Biochemist: A loop phenylalanine stands out at this site, with several of the minibinder's side chains gathered around its ring. The target is a thioredoxin family protein from Chloroflexota.

Target sequence: MKIELLWFDGCPNHKAADKLLSQTLSELDISDPIQRIEVPDLATGEQTKFAGSPSIRIDDIDIDPTYEDTGDYTPRCRVYFTSDGFKGVPEKAWIVDSLGRASQEIAALNS

Starting binder, 72 residues: SEERFLRDLAKFINAKGIQPEPGESAEEFAHRTLRLFLRSRGADLGPEEQKRRHPRAVSLLKSAYNDMMKNQ

The two are predicted to dock like this:
Amino acid sequence: MKIELLWFDGCPNHKAADKLLSQTLSELDISDPIQRIEVPDLATGEQTKFAGSPSIRIDDIDIDPTYEDTGDYTPRCRVYFTSDGFKGVPEKAWIVDSLGRASQEIAALNS
Amino acid sequence: SEERFLRDLAKFINAKGIQPEPGESAEEFAHRTLRLFLRSRGADLGPEEQKRRHPRAVSLLKSAYNDMMKNQ
Repeated sequence: MKIELLWFDGCPNHKAADKLLSQTLSELDISDPIQRIEVPDLATGEQTKFAGSPSIRIDDIDIDPTYEDTGDYTPRCRVYFTSDGFKGVPEKAWIVDSLGRASQEIAALNS
Repeated sequence: SEERFLRDLAKFINAKGIQPEPGESAEEFAHRTLRLFLRSRGADLGPEEQKRRHPRAVSLLKSAYNDMMKNQ
């Protein structure tokens, strides 16, 4: 599966998101590498359809179930509405659910 | 519902790219942001009425400010 962490240096929450993603992969015994993509400028934001920092995608799908493409790809911070309120990092459950979906798709292809 | 309102508020912040301004406090950010959102929905509330009518939204926006301003 393809695992991406997109980040902008002006928003420090990517360190916490990286730690959360790495720990979740280890807990689930998933060895697929994290592709870490810095988005320092609008040109890179446009190329990646950057949704703000940090963003996590599994097989090109944003892990936030309420994700919508706004058309504004400017490097900036992202706000998540989680079960614990507004946060600068995604909820762990969204990572788990997205990895589970990707793993089921792989299993279905191999059956 | 309040959950729908808060979800829409978070989507609004991201869609408009709302960020703290230089020198802005958490309280100022919360009230400015909520005012912009309410105006987009046909209402205009000052800080006191925001705290009375939408206390959780104000609290959550202050929390979001703190996460955004954790800069090391």

Structural biologist: That ring is the target's Phe86. The site is mostly loops, and the binder meets it chiefly with helices 1 and 4. The structures and binding effects here are all computed, so they are plausible estimates rather than measurements.

Biochemist: Take the candidate with A10V, in helix 1. Is it predicted to bind better, worse or about the same?

Structural biologist: Better. The binder's Ala10 packs against only the target's Phe86, whereas valine also reaches Val79 and Phe81. Its extra methyl groups probably fill spare room in this hydrophobic patch. This candidate becomes the current lead.

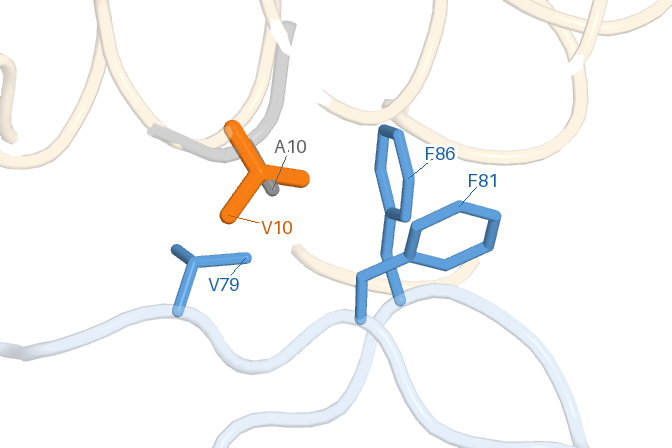
A10V with target Val79, Phe81 and Phe86; in the close-ups, the old side chain is gray, the new one orange and the target's residues blue. Only one of the repeated predictions is pictured each time, with dashes for its possible hydrogen bonds; the text follows the consensus of the predictions, so the two can differ.

Biochemist: Is L9I, next door, an upgrade or a downgrade?

Structural biologist: A sideways move, by prediction. The binder's Leu9 rests on the target's Phe86, and isoleucine only grazes it, while the binder's Val10 picks up the target's Tyr80. Those shifts may offset each other. Leucine stays.

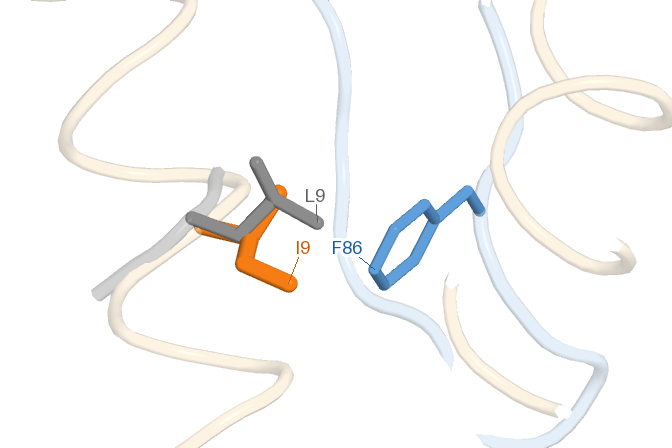
L9I beside the target's Phe86.

Biochemist: Could L61H, in helix 4, boost binding?

Structural biologist: No, predicted binding falls sharply. The binder's Leu61 lies against the target's Phe86, and with histidine the complex has no reliable modelled arrangement. A polar ring may suit this greasy spot poorly, but there are no trustworthy new contacts to examine.

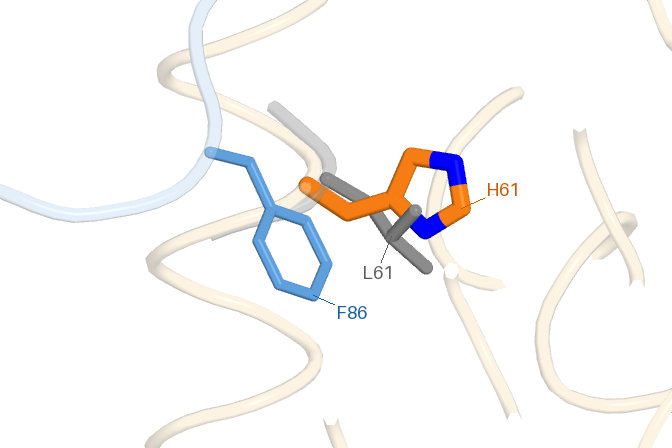
L61H beside the target's Phe86.

Biochemist: Would you call L61A a gain, a loss or neutral?

Structural biologist: A large predicted loss. Alanine hardly reaches the target's Phe86, and a new contact between the binder's Asn71 and the target's Pro12 doesn't compensate. Position 61 seems to need more nonpolar bulk than a methyl group, so leucine remains.

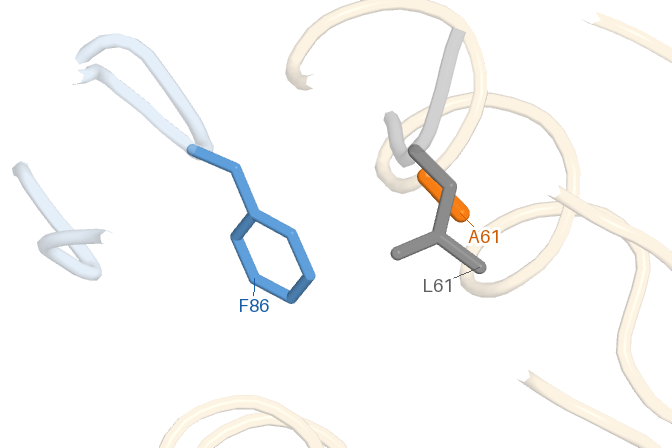
L61A with the target's Phe86.

Biochemist: Suppose M68V goes into helix 4. Is binding predicted to drop?

Structural biologist: No, it should stay level. The binder's Met68 only brushes the target's Pro12, Asn13, Cys77 and Val79. Valine settles against the target's Lys87 and Gly88, but the binder's Gln19 loses packing on the target's Cys77, and the binder's Asp67 loses its hydrogen bond to Gly88. It looks like an even trade, and methionine stays.

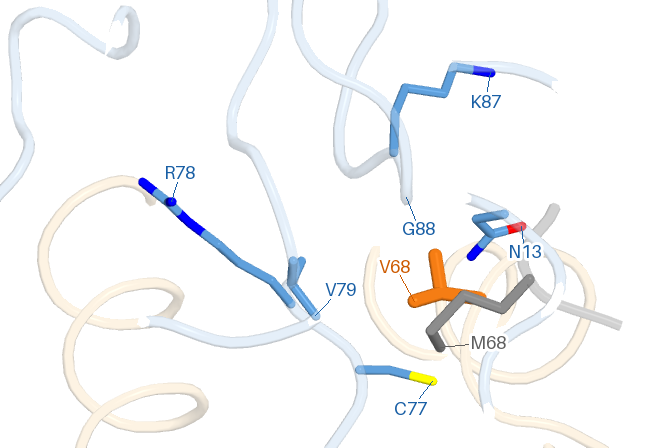
M68V among target Asn13, Cys77, Arg78, Val79, Lys87 and Gly88.

Biochemist: How does Q72R, at the binder's C-terminus, compare with the current lead?

Structural biologist: The two are predicted to be equivalent. Both side chains touch the target's Pro12, and arginine adds a hydrogen bond to the backbone of the target's Gly10. A bond from a presumably mobile chain end may be worth little. The change isn't kept.

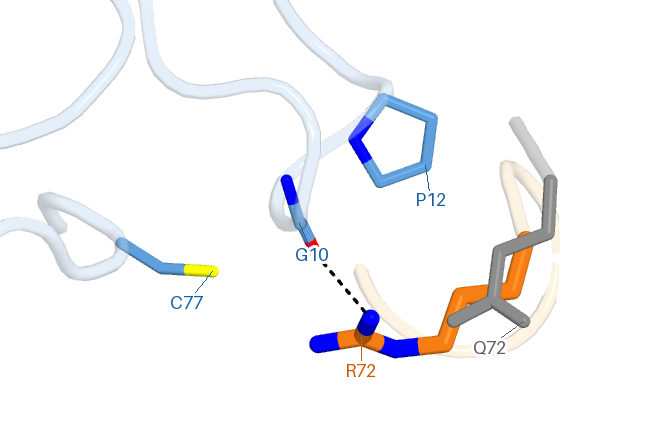
Q72R near target Gly10, Pro12 and Cys77.

Biochemist: Does L60E, in helix 4, move binding up or down?

Structural biologist: Far up, in the prediction. Like the binder's Leu60, glutamate packs against the target's Gly85 and Phe86, but it also hydrogen-bonds to the Phe86 backbone. Further along, the binder's Ala64 and Met68 gain packing on the target's Val79 and Cys77, respectively. A carboxylate can accept a bond from a backbone NH, which leucine cannot, and that may seat the helix better. The current lead is now A10V+L60E.

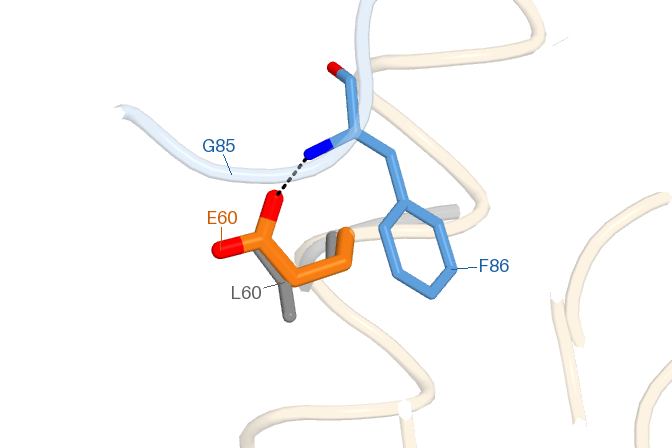
L60E with target Gly85 and Phe86.

Biochemist: Might K70A, in the binder's tail, strengthen binding?

Structural biologist: No, binding is expected to stay level. The binder's Lys70 just skims the target's Asn13, and alanine makes no lasting contact, so there seems little to lose. The binder's Ile13 gains packing on the target's Val79, but the current lead stands.

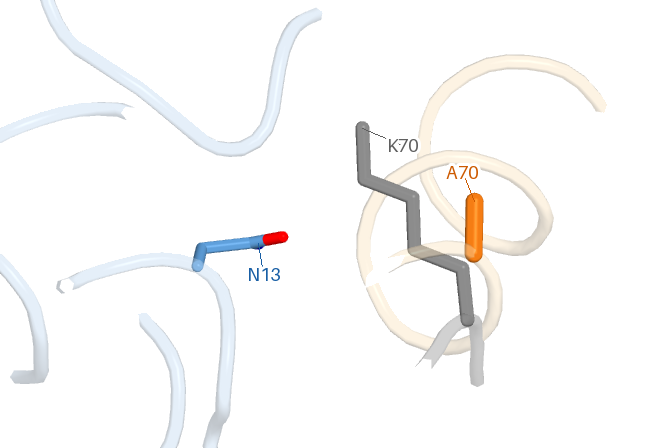
K70A near the target's Asn13.

Biochemist: Gain, loss or neutral for Q19L, in the loop after helix 1?

Structural biologist: A heavy predicted loss. The binder's Gln19 lies against the target's Arg76 and Cys77 and hydrogen-bonds to the Cys77 backbone. Of those contacts, leucine keeps only the Cys77 packing, and the new contacts of the binder's Ala64 and Met68 also go. The amide probably anchors this loop in a way a hydrocarbon cannot, so glutamine stays.

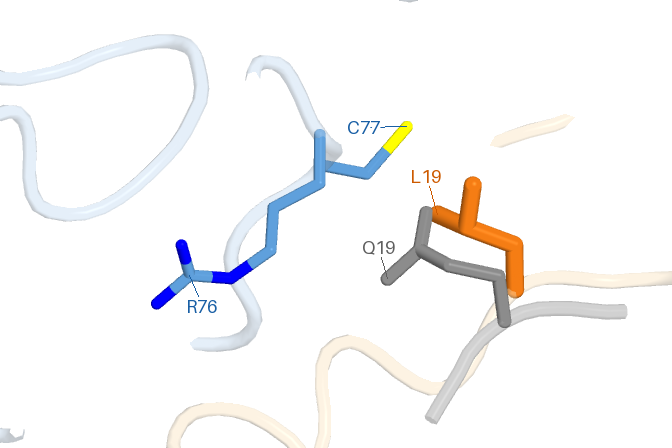
Q19L with target Arg76 and Cys77.

Biochemist: With D67K in helix 4, is binding expected to fall?

Structural biologist: Yes, it is predicted to fall. The binder's Asp67 sits against the target's Gly88 and hydrogen-bonds to its backbone. Lysine gives up both and brings a positive charge near the target's Lys87, where repulsion is likely. The binder's Ala64 and Met68 again lose their new contacts. Aspartate stays.

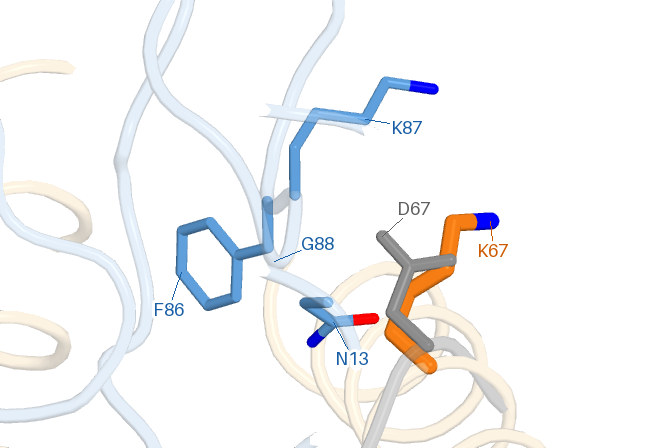
D67K among target Asn13, Phe86, Lys87 and Gly88.

Biochemist: Evaluate A64M, a turn earlier: better, worse or equivalent?

Structural biologist: Worse, as modelled. Methionine touches the same target residues as the binder's Ala64, Val79 and Phe86, while the binder's Asp67 loses its bond to the target's Gly88. The longer side chain may prop the helix away from the target, so alanine is retained.

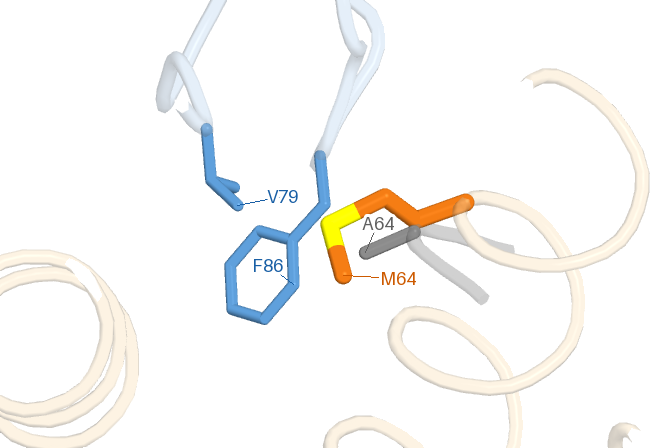
A64M with target Val79 and Phe86.

Biochemist: Is E60I an upgrade or a downgrade?

Structural biologist: A predicted downgrade. Isoleucine still meets the target's Phe86, but loses the backbone hydrogen bond and Gly85 packing that the binder's Glu60 provides. Contacts shift across the interface too, with the binder's Asn14 losing its bond to the target's Arg76. Both leucine and isoleucine trail glutamate, which suggests the polar tip matters. Glutamate stays.

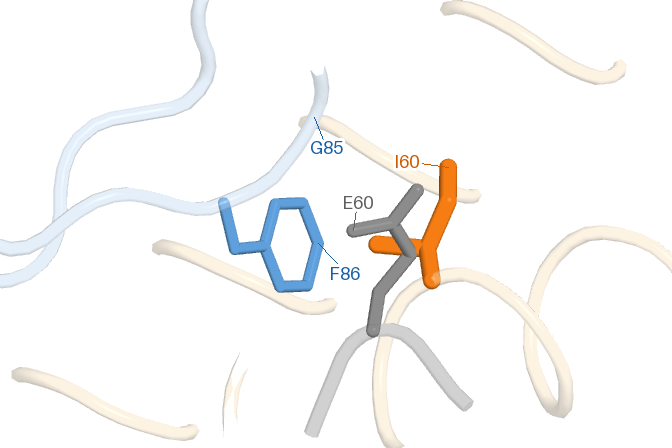
E60I beside target Gly85 and Phe86.

Biochemist: Could G17A, just past helix 1, boost binding?

Structural biologist: Yes, the prediction is for stronger binding. The binder's Gly17 makes only glancing contact with the target's Asp72 and Arg76, whereas alanine packs against Arg76. The methyl group adds surface and may stiffen the loop, apparently outweighing a lost contact between the binder's Ala15 and the target's Thr70. The current lead becomes A10V+G17A+L60E.

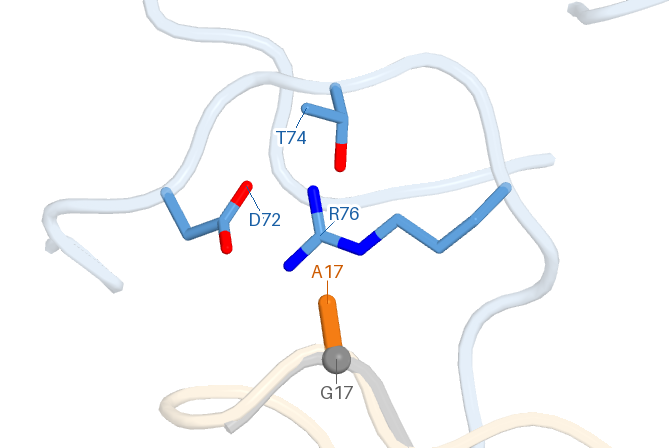
G17A near target Asp72, Thr74 and Arg76.

Biochemist: How would you label L61V: gain, loss or neutral?

Structural biologist: Neutral, by prediction. Valine keeps the packing that the binder's Leu61 has on the target's Phe86. Elsewhere, the binder's Glu3 gains the target's Phe81 and the binder's Val10 loses Tyr80. Set beside alanine and histidine, this suggests a medium aliphatic side chain is enough. The current lead keeps leucine.

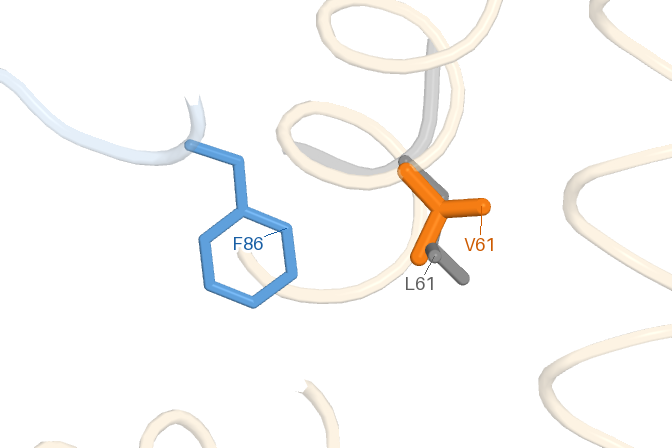
L61V with the target's Phe86.

Biochemist: Assume L6R is introduced in helix 1. Does predicted binding drop?

Structural biologist: It does. Arginine packs on the target's Phe81 and Phe86, as the binder's Leu6 does, but the binder's Glu60 loses its backbone bond to the target's Phe86 and its packing on Gly85. A long, charged side chain may disturb that neighboring contact. Leucine stays.

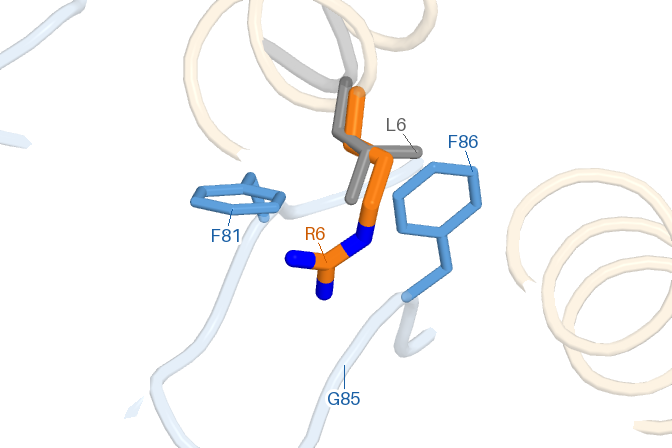
L6R with target Phe81, Gly85 and Phe86.

Biochemist: Does R56Y, in helix 4, make a better, worse or equivalent binder?

Structural biologist: A worse one, as computed. The binder's Arg56 scarcely touches the target's Phe81, and tyrosine finds no stable partner. The cost may be indirect: the binder's Glu60 loses packing on the target's Gly85, and the binder's Ser63 loses a hydrogen bond to the target's Phe86 backbone. Arginine stays.

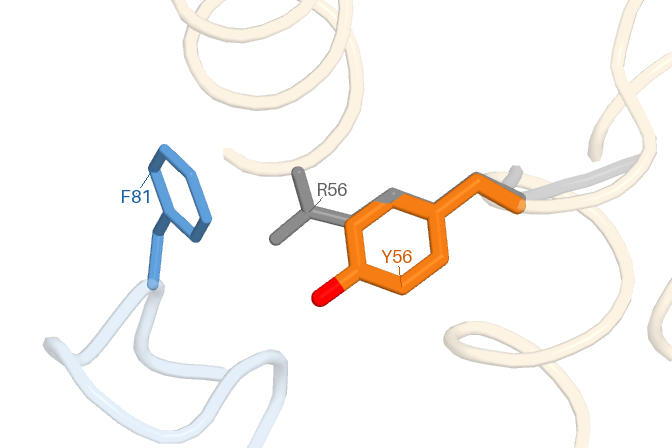
R56Y near the target's Phe81.

Biochemist: Upgrade or downgrade for N14L, in helix 1?

Structural biologist: A major downgrade in predicted binding. The binder's Asn14 bonds to the target's Arg76 through its main chain, and to the target's Val79 backbone through its side chain. Leucine keeps the former and packs on the target's Thr70, but cannot make the latter. The binder's Ala17 also slips off Arg76. The added packing seems a poor substitute for a well-placed amide, so asparagine remains.

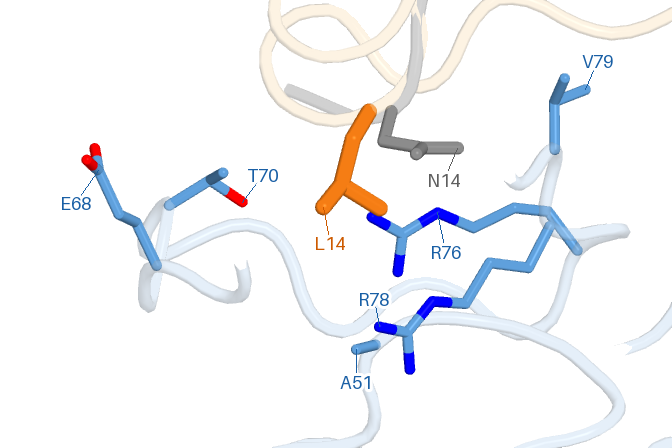
N14L among target Ala51, Glu68, Thr70, Arg76, Arg78 and Val79.

Biochemist: Could V10I improve binding?

Structural biologist: No, it is predicted to weaken it greatly. Isoleucine keeps the contacts of the binder's Val10 with the target's Val79, Phe81 and Phe86, but loses Tyr80, and the binder's Lys11 stops packing on the target's Glu68. Since valine also beats alanine, I infer a snug space that alanine underfills and isoleucine crowds. Valine stays.

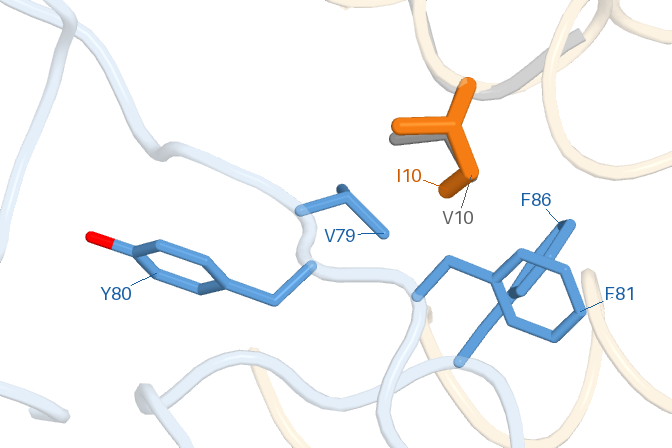
V10I with target Val79, Tyr80, Phe81 and Phe86.

Biochemist: And is L6I a gain, a loss or neutral?

Structural biologist: A large predicted loss. Isoleucine touches the target's Phe81 and Phe86 just as the binder's Leu6 does, so the contacts don't explain it. Branching next to the backbone may fit the helix or the rings less well. With arginine also falling short, leucine stays.

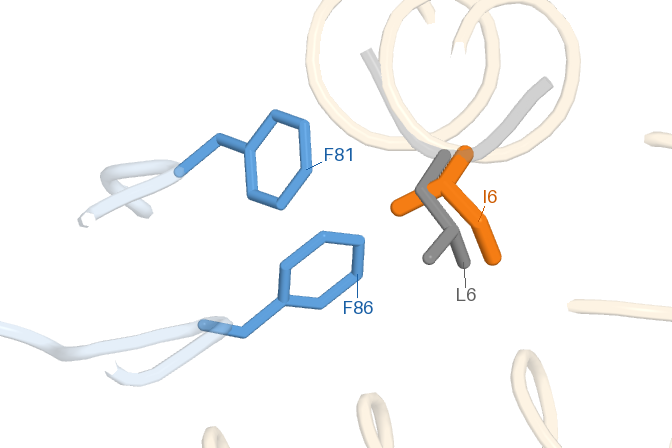
L6I beside target Phe81 and Phe86.

Biochemist: Which candidate comes out best overall?

Structural biologist: A10V+G17A+L60E. It is predicted to bind far better than the starting design, and its interface is modelled with confidence.

Final binder: SEERFLRDLVKFINAKAIQPEPGESAEEFAHRTLRLFLRSRGADLGPEEQKRRHPRAVSELKSAYNDMMKNQ

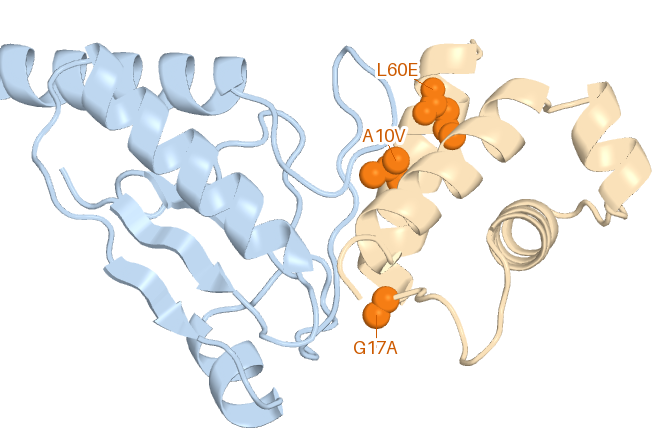
The whole final complex, with the target pale blue, the binder pale orange and the side chains that differ from the start as orange spheres.

Biochemist: So what does this target want from a binder?

Structural biologist: The predictions favor closely fitted aliphatic side chains around the target's Val79, Phe81 and Phe86. On the binder, that means leucine at 6, valine at 10, leucine or valine at 61 and a small alanine at 64. Alanine at binder position 17 adds useful packing on the target's Arg76.

Around that core, they favor polar side chains that reach the target's backbone: the binder's Asn14 to Val79, Gln19 to Cys77, Glu60 to Phe86 and Asp67 to Gly88. Binder positions 9, 68, 70 and 72 tolerate the changes tried, with no predicted benefit.

They disfavor hydrophobic replacements at binder positions 14, 19 and 60, extra bulk at 10 or 64, alanine or histidine at 61, arginine or isoleucine at 6, tyrosine at 56, and a positive charge at 67 facing the target's Lys87.